Engineer: The target is an HTH iclR-type domain-containing protein from a marine sediment metagenome, possibly just one domain of it.

Target sequence: MTEETKSKILKVFEEAYPQDLSIVEVSRRAQFSEVTGATYVRILEAEKKVEFTRLVGRAKMFRLKKDKG

Starting antibody Fv, with the heavy chain (HC) and light chain (LC) each numbered sequentially: VH: QVKLVESGGGVVQPGRSLRLSCEASGFTVEDYSMHWVRQAPGKGLEWVAVITRYYGLKYYADSVKGRFTISRDNSKNTVFMQMDSLRAEDTAVYYCHRFDSLGRRTVSYWGQGTLVTVSS VL: DIQMTQSPSTLSASVGDRVTITCRASQFIGNRLAWYQQKPGKAPKLLIYKISNLQSGVPSRFSGSGSETHFTLTISSLQPDDVATYYCQESLGYRLTFGQGTKVEIK

Predicted complex (target, then binder):
């Protein structure tokens, strides 16, 4: 569950790059609850695979953190 | 023009190894998730492995996990699959497949396939 | 793991018939549903992506519909060139899952 869920969330960010996404939007695209989405975005951020970009109102936006190419 | 060309197939005995190559042109393999998909004679399509864009994470079908290794060499714009401990049930045409939904469209490119036959 | 169950396995119809192939996912997959056509000795060819979008160069007699876990490929008027095996594919995660295929034949 954990690795597969994380990978589905990560894939959403890879598909959207360079667009940033809110937790709501990434969760909807990956077919998970917002609680699950928030959990795994935090994990991916800690692993330095996604990064916070900006606030849009009260929503935090995140994007794939691209490694040096 | 996007093109994928597989090579390295052949006839081998069970327990032996083969290395498949997929040379890409028209795009940079590092920028896209790249897959291997196989089709046993007279059977359906079976996903085998992926190497993900950028981070190069690797995922495998349970039937090949521990025996097959996907990799890429960005300087050659080529994806590889090392196949060890081959079994008769690995006999199939192996396709290199680029699949992604970047933006509004879904992109799906296939090579022509390379035949691997594992028989005693 | 997501399972994709495709039916029927084989379909035999006359030229001009409307044919329908169904695909069911074991869980919600959003719009990550594609249809492929494969002729003997050839690589699969994308027909429809994201449930209902027709790939460039594909005849308009092909259409896709569905939502949630139930998806349909329709050929409005079967032609001899449509003799092939058809596969659905889900792509929610990095693992791609194909249906087992539907062989379409002319009667």
């Amino acid at each position: 569950m954990t690795e597969e869920t994380k990978s589905k969330i990560l894939k959403v960010f890879e598909e959207a790059y360079p667009q940033d996404l809110s937790i709501v939007e990434v969760s909807r695209r990956a077919q998970f609850s917002e609680v699950t989405g928030a959990t795994y975005v935090r994990i991916l951020e800690a692993e330095k695979k996604v990064e916070f970009t900006r606030l849009v109102g009260r929503a935090k936006m995140f994007r794939l953190k691209k490694d040096k190419g | 023009q996007v093109k994928l060309v597989e090579s390295g197939g052949g006839v081998v005995q069970p327990g032996r190894s083969l290395r498949l190559s997929c040379e890409a042109s028209g795009f940079t393999v590092e920028d896209y998730s790249m897959h291997w998909v196989r089709q046993a004679p007279g059977k359906g399509l079976e996903w085998v492995a992926v190497i993900t864009r950028y981070y190069g994470l690797k995922y495998y079908a349970d039937s090949v996990k521990g025996r097959f290794t996907i990799s890429r060499d960005n300087s050659k714009n080529t994806v590889f699959m090392q196949m060890d401990s081959l079994r008769a049930e690995d006999t199939a045409v192996y396709y290199c497949h680029r699949f992604d939904s970047l933006g509004r469209r879904t992109v799906s490119y296939w090579g022509q396939g390379t035949l691997v036959t594992v028989s005693s | 793991d997501i399972q994709m169950t495709q039916s029927p396995s084989t379909l035999s119809a006359s030229v001009g018939d409307r044919v329908t192939i169904t695909c069911r996912a074991s869980q919600f997959i959003g719009n990550r549903l594609a249809w492929y056509q494969q002729k003997p000795g050839k690589a699969p060819k994308l027909l429809i992506y994201k449930i209902s979008n027709l790939q460039s160069g594909v005849p308009s007699r092909f259409s896709g519909s569905g939502s949630e876990t139930h998806f349909t490929l329709t050929i409005s008027s079967l032609q001899p060139d449509d003799v092939a095996t058809y596969y659905c594919q889900e792509s929610l995660g990095y693992r791609l899952t194909f249906g087992q295929g539907t062989k379409v034949e002319i009667k």

Analyst: All structures and outcomes here are computed predictions, not measurements.

Engineer: What happens on changing LC glycine 30 to leucine? This CDR-L1 residue only grazes the target's Gln31.

Analyst: Predicted binding is sharply reduced, and the model finds no convincing way to dock the antibody. The loop may need glycine's backbone freedom, or there may be no room for a side chain.

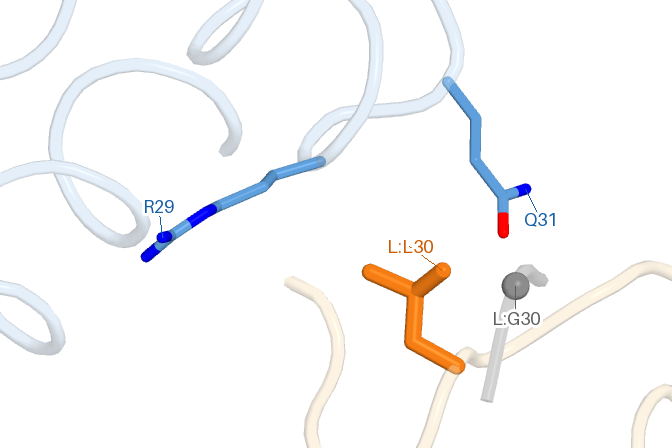
LC glycine 30 to leucine near target Arg29 and Gln31, with the old side chain gray, the new one orange and target residues blue. Each close-up shows one of several predicted models, with close polar atoms joined by dashes; some don't hold up in repeat predictions, and the text doesn't count them.

Engineer: Its neighbor also brushes the target's Gln31. How about LC isoleucine 29 to valine?

Analyst: That design is a poorer predicted binder. Val29 has no consistent target contact. LC Phe28 now rests against Gln31, while LC Arg32 loses its hydrogen bond to the backbone of target Arg29. Removing one carbon may let the loop settle differently.

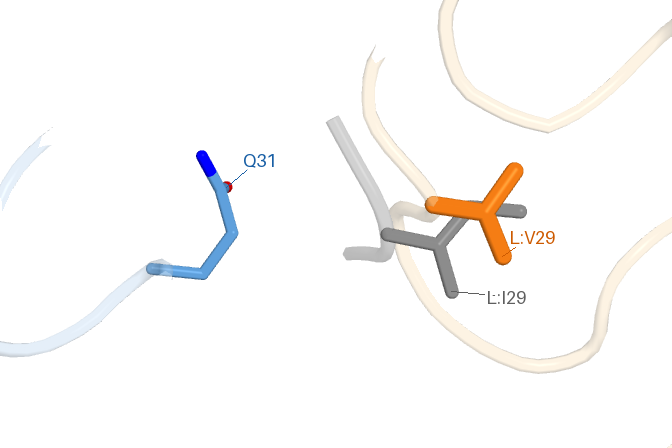
LC isoleucine 29 to valine, with target Gln31.

Engineer: In CDR-L3, the backbone of Gly93 hydrogen-bonds to target Lys11. What about LC glycine 93 to proline?

Analyst: The swap is predicted to diminish binding greatly, leaving no reliable pose. Proline restricts the backbone and lacks an amide hydrogen, so it probably cannot hold the loop shape that meets Lys11.

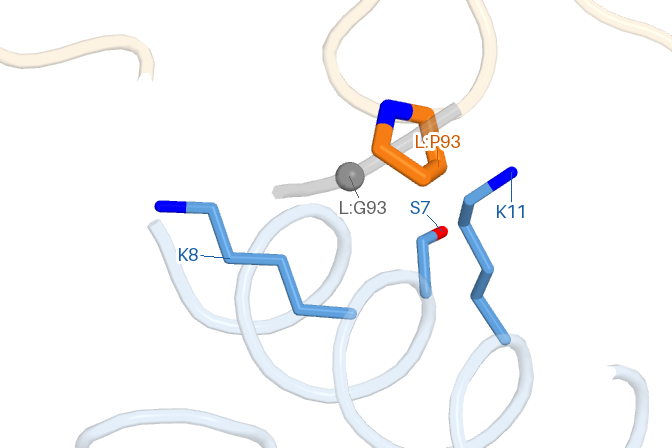
LC glycine 93 to proline, with target Ser7, Lys8 and Lys11.

Engineer: Take LC tyrosine 94 to phenylalanine. The tyrosine lies against Ser7, Lys11 and Glu14 on a target helix, and hydrogen-bonds to Glu14.

Analyst: Predicted binding is essentially unchanged, so the starting design stays. Phe94 loses the hydrogen bond but keeps the packing and adds target Leu10. Elsewhere, HC Tyr54 gains a hydrogen bond to target Lys66, and HC Leu102 comes away from target Glu15. In this setting the ring seems to be enough.

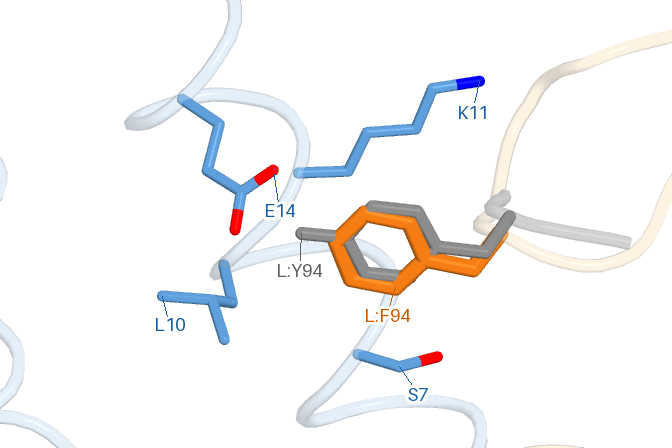
LC tyrosine 94 to phenylalanine, with target Ser7, Leu10, Lys11 and Glu14.

Engineer: And LC serine 91 to asparagine? Ser91 also makes a backbone hydrogen bond to target Lys11.

Analyst: Predicted binding stays about level, and the swap is not kept. Asn91 makes the same bond, presumably because a main-chain contact can survive a modest change of side chain.

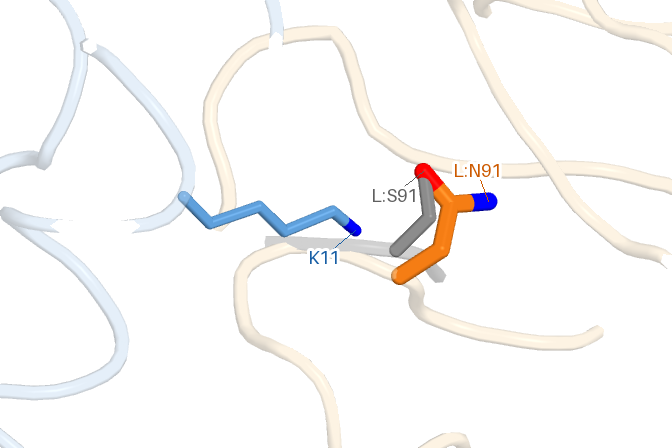
LC serine 91 to asparagine, with target Lys11.

Engineer: Over in CDR-H2, Leu57 sits against target Lys49. What does HC leucine 57 to arginine do?

Analyst: It is predicted to bind far worse, with no dependable docking. Leucine can lie along the hydrocarbon part of a lysine, whereas arginine brings a positive charge that Lys49 likely repels.

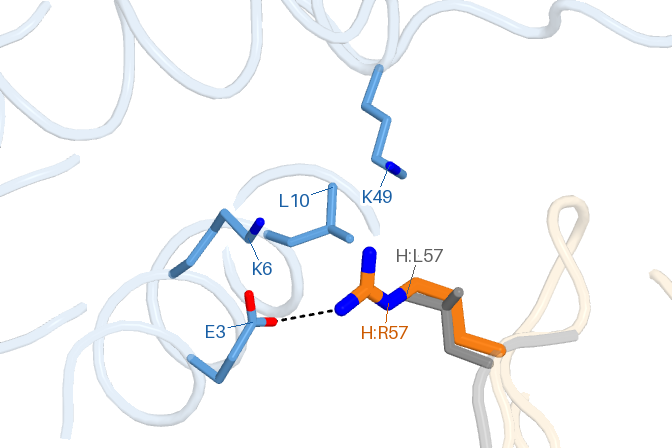
HC leucine 57 to arginine, with target Glu3, Lys6, Leu10 and Lys49.

Engineer: How does LC tyrosine 94 to leucine fare at that contact with target Ser7, Lys11 and Glu14?

Analyst: It underperforms in silico. Leu94 touches Ser7 and Lys11 and forms a backbone hydrogen bond with Ser7, but no longer reaches Glu14. HC Tyr54 picks up target Tyr17, and LC Gln27 bonds to target Lys8. However, HC Tyr55 loses its hydrogen bonds to the target backbone at Lys48 and Lys65, as does LC Arg32 at Arg29. Since phenylalanine is tolerated, a flat ring may help seat the whole antibody.

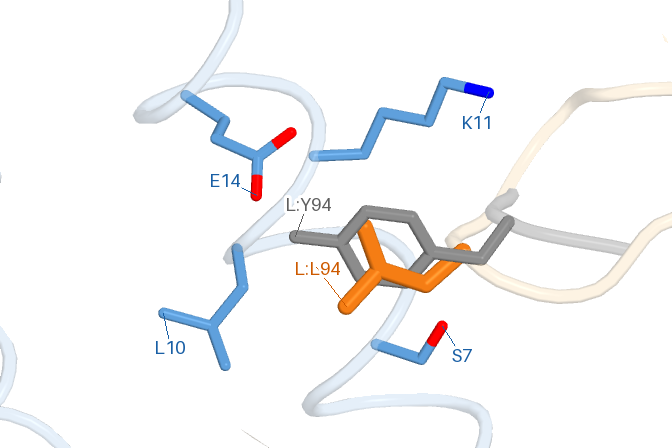
LC tyrosine 94 to leucine, with target Ser7, Leu10, Lys11 and Glu14.

Engineer: In CDR-H3, Leu102 leans on target Glu15. What comes of HC leucine 102 to isoleucine?

Analyst: Predicted binding is improved, and this becomes the best design so far. Ile102 hardly touches Glu15, so the contacts do not explain the gain. Branching closer to the backbone might steady the loop.

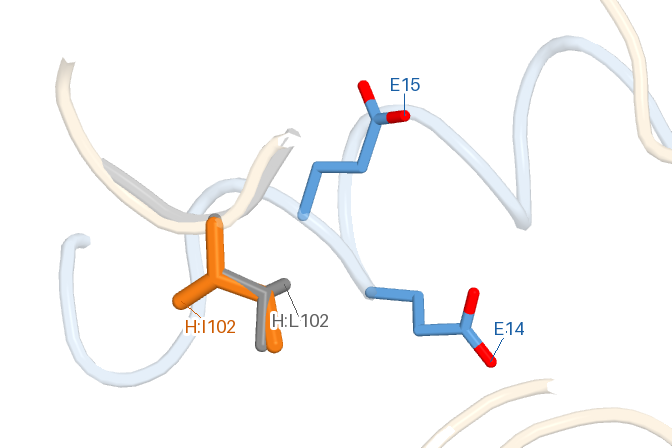
HC leucine 102 to isoleucine, with target Glu14 and Glu15.

Engineer: With Ile102 carried forward, consider LC leucine 96 to tyrosine. This CDR-L3 residue has no lasting contact with the target.

Analyst: Predicted binding is about the same, so leucine stays. Tyr96 does not engage the target either, which probably explains the lack of effect.

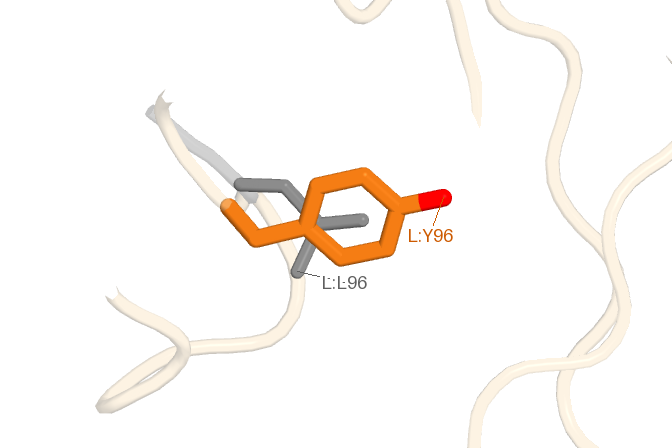
LC leucine 96 to tyrosine, with no target residue close enough to show.

Engineer: What about HC isoleucine 102 to serine, given how lightly the isoleucine touches target Glu15?

Analyst: It is predicted to bind worse than the best design so far. Ser102 does pack against Glu15, and target Glu14 gains a salt bridge with HC Arg53 and contact with HC Tyr54. But LC Arg32 loses its bond to the target's Arg29 backbone. Leucine and serine both engage Glu15 more than isoleucine and both trail it, so loop shape may matter more here than direct contact.

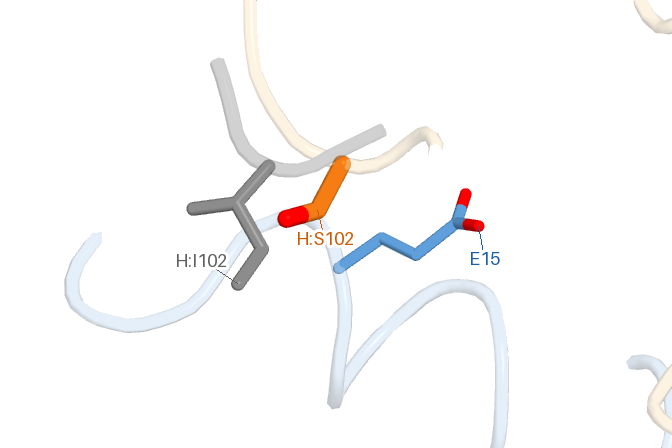
HC isoleucine 102 to serine, with target Glu15.

Engineer: Thr52 in CDR-H2 just skims target Glu14. What is the result of HC threonine 52 to tyrosine?

Analyst: The swap is predicted to diminish binding. The antibody docks in a different pose, with Tyr52 against target Ser7. The large ring probably does not fit the original arrangement.

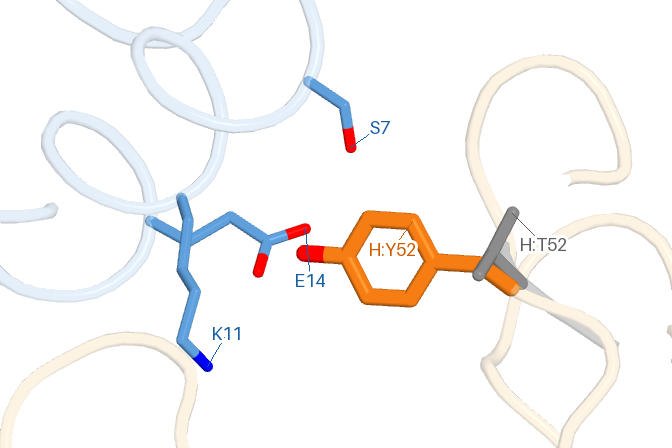
HC threonine 52 to tyrosine, with the old binder overlaid on the new pose and target Ser7, Lys11 and Glu14 shown.

Engineer: How does LC tyrosine 94 to leucine behave alongside HC Ile102? Here the tyrosine packs against target Ser7, Lys11 and Glu14.

Analyst: It is a much poorer predicted binder than the best design so far, and no credible complex emerges. Leucine falls short in both settings, which again suggests that this helix face needs an aromatic ring.

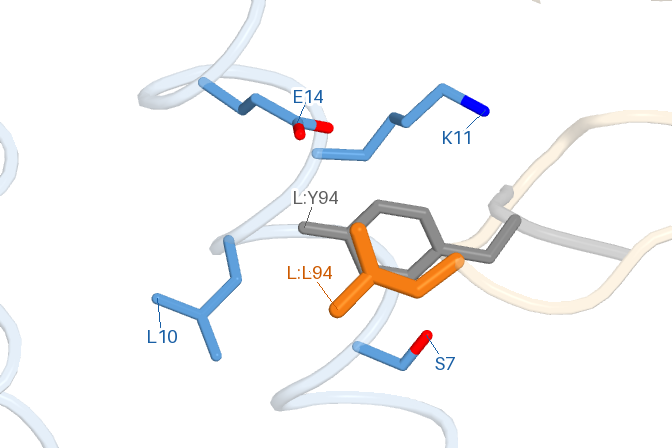
LC tyrosine 94 to leucine in the HC Ile102 design, with target Ser7, Leu10, Lys11 and Glu14.

Engineer: Tyr54 in CDR-H2 rests on the target's strand residue Leu64 and loop residue Lys66. What about HC tyrosine 54 to tryptophan?

Analyst: It outperforms the best design so far in silico and takes its place. Trp54 keeps both contacts and adds target Tyr17. The broader ring likely covers more of the nonpolar surface formed by the tyrosine, the leucine and the lysine's carbon chain.

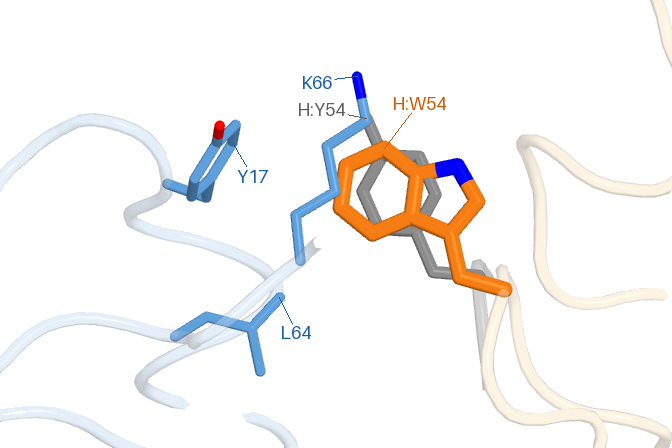
HC tyrosine 54 to tryptophan, with target Tyr17, Leu64 and Lys66.

Engineer: Building on HC Trp54 and Ile102, take LC leucine 92 to aspartate. The leucine, in CDR-L3, contacts target Lys8, Ala30 and Gln31.

Analyst: Predicted binding is heavily reduced. Asp92 keeps Lys8 and forms a salt bridge with it, but loses Ala30 and Gln31. HC Ser101 and Gly103 gain contacts with target Glu15, and LC Gly30 makes a backbone hydrogen bond to Gln31. These apparently cannot make up for lost nonpolar packing and the cost of taking water away from a carboxylate.

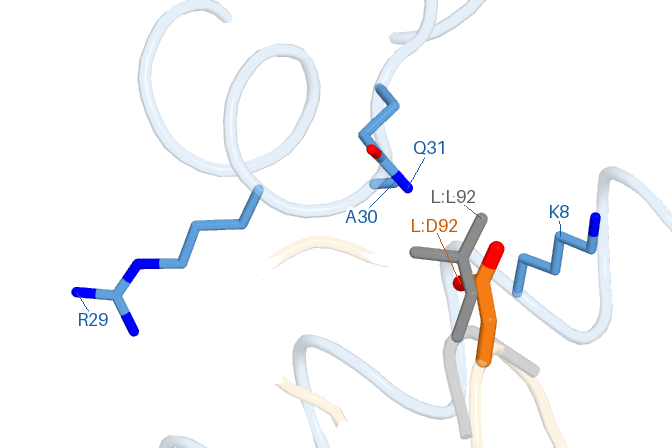
LC leucine 92 to aspartate, with target Lys8, Arg29, Ala30 and Gln31.

Engineer: What does LC tyrosine 94 to phenylalanine do with both HC swaps present? The tyrosine touches target Ser7, Lys11 and Glu14, and hydrogen-bonds to Glu14.

Analyst: This time it is predicted to bind worse. Phe94 retains the packing without the hydrogen bond, and HC Ser101 gains contact with target Glu15. Because the same swap is neutral in the starting design, the hydroxyl's value seems to depend on the rest of the interface.

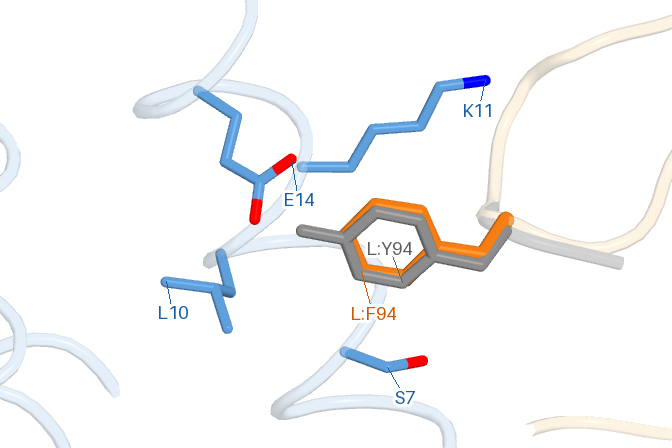
LC tyrosine 94 to phenylalanine in the HC Trp54 and Ile102 design, with target Ser7, Leu10, Lys11 and Glu14.

Engineer: And HC threonine 52 to tyrosine with HC Trp54 nearby? The threonine still only brushes target Glu14.

Analyst: It underperforms badly in silico, and the model cannot settle on a pose. As with the earlier shift in docking, crowding is the likely cause.

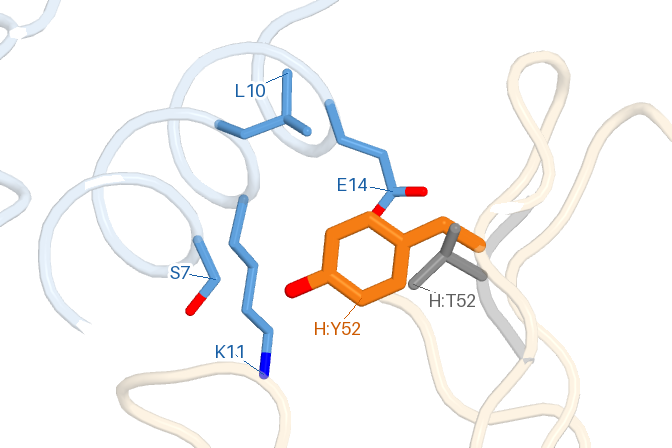
HC threonine 52 to tyrosine in the HC Trp54 and Ile102 design, with target Ser7, Leu10, Lys11 and Glu14.

Engineer: Which design is best overall?

Analyst: The one combining HC leucine 102 to isoleucine with HC tyrosine 54 to tryptophan. It is predicted to bind far better than the start, though confidence in its modelled interface is only moderate.

Final sequence: VH: QVKLVESGGGVVQPGRSLRLSCEASGFTVEDYSMHWVRQAPGKGLEWVAVITRWYGLKYYADSVKGRFTISRDNSKNTVFMQMDSLRAEDTAVYYCHRFDSIGRRTVSYWGQGTLVTVSS VL: DIQMTQSPSTLSASVGDRVTITCRASQFIGNRLAWYQQKPGKAPKLLIYKISNLQSGVPSRFSGSGSETHFTLTISSLQPDDVATYYCQESLGYRLTFGQGTKVEIK

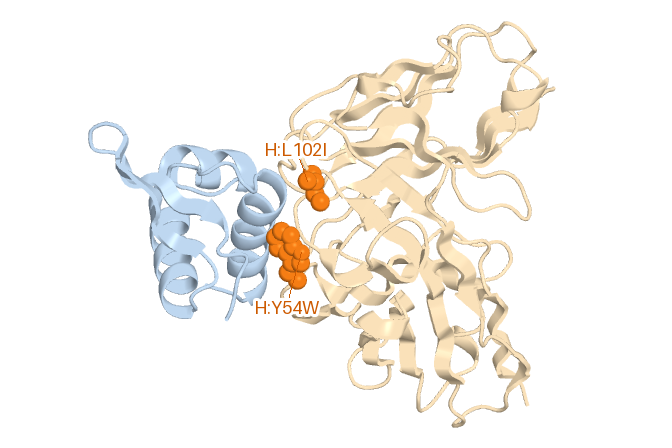
The whole final complex, with the target pale blue, the binder pale orange and the changed side chains, HC Trp54 and Ile102, as orange spheres.

Engineer: So what does this target want from a binder?

Analyst: Along the target helix carrying Ser7, Lys11 and Glu14, the predictions favor an aromatic at LC 94, preferably tyrosine. Backbone hydrogen bonds from LC 91 and Gly93 hold Lys11, with serine or asparagine acceptable at 91. Nonpolar LC Leu92 spans target Lys8, Ala30 and Gln31, while LC Arg32 pairs with target Glu15 and bonds to the Arg29 backbone.

On the HC, they favor a broad ring, Trp54, over target Tyr17, Leu64 and Lys66, and uncharged Leu57 against Lys49. HC Arg53 bonds to the target backbone at Glu14, HC Tyr55 does so at Lys48 and Lys65, and HC Tyr59 touches Ser7, though none of these three is tested by a swap. Isoleucine is preferred at HC 102 despite its slight contact.

The predictions argue against bulk at LC Gly30 or HC Thr52, shortening LC Ile29, proline at LC 93, and leucine at LC 94. They also disfavor putting a charge in place of HC Leu57 or LC Leu92, even when it makes a salt bridge.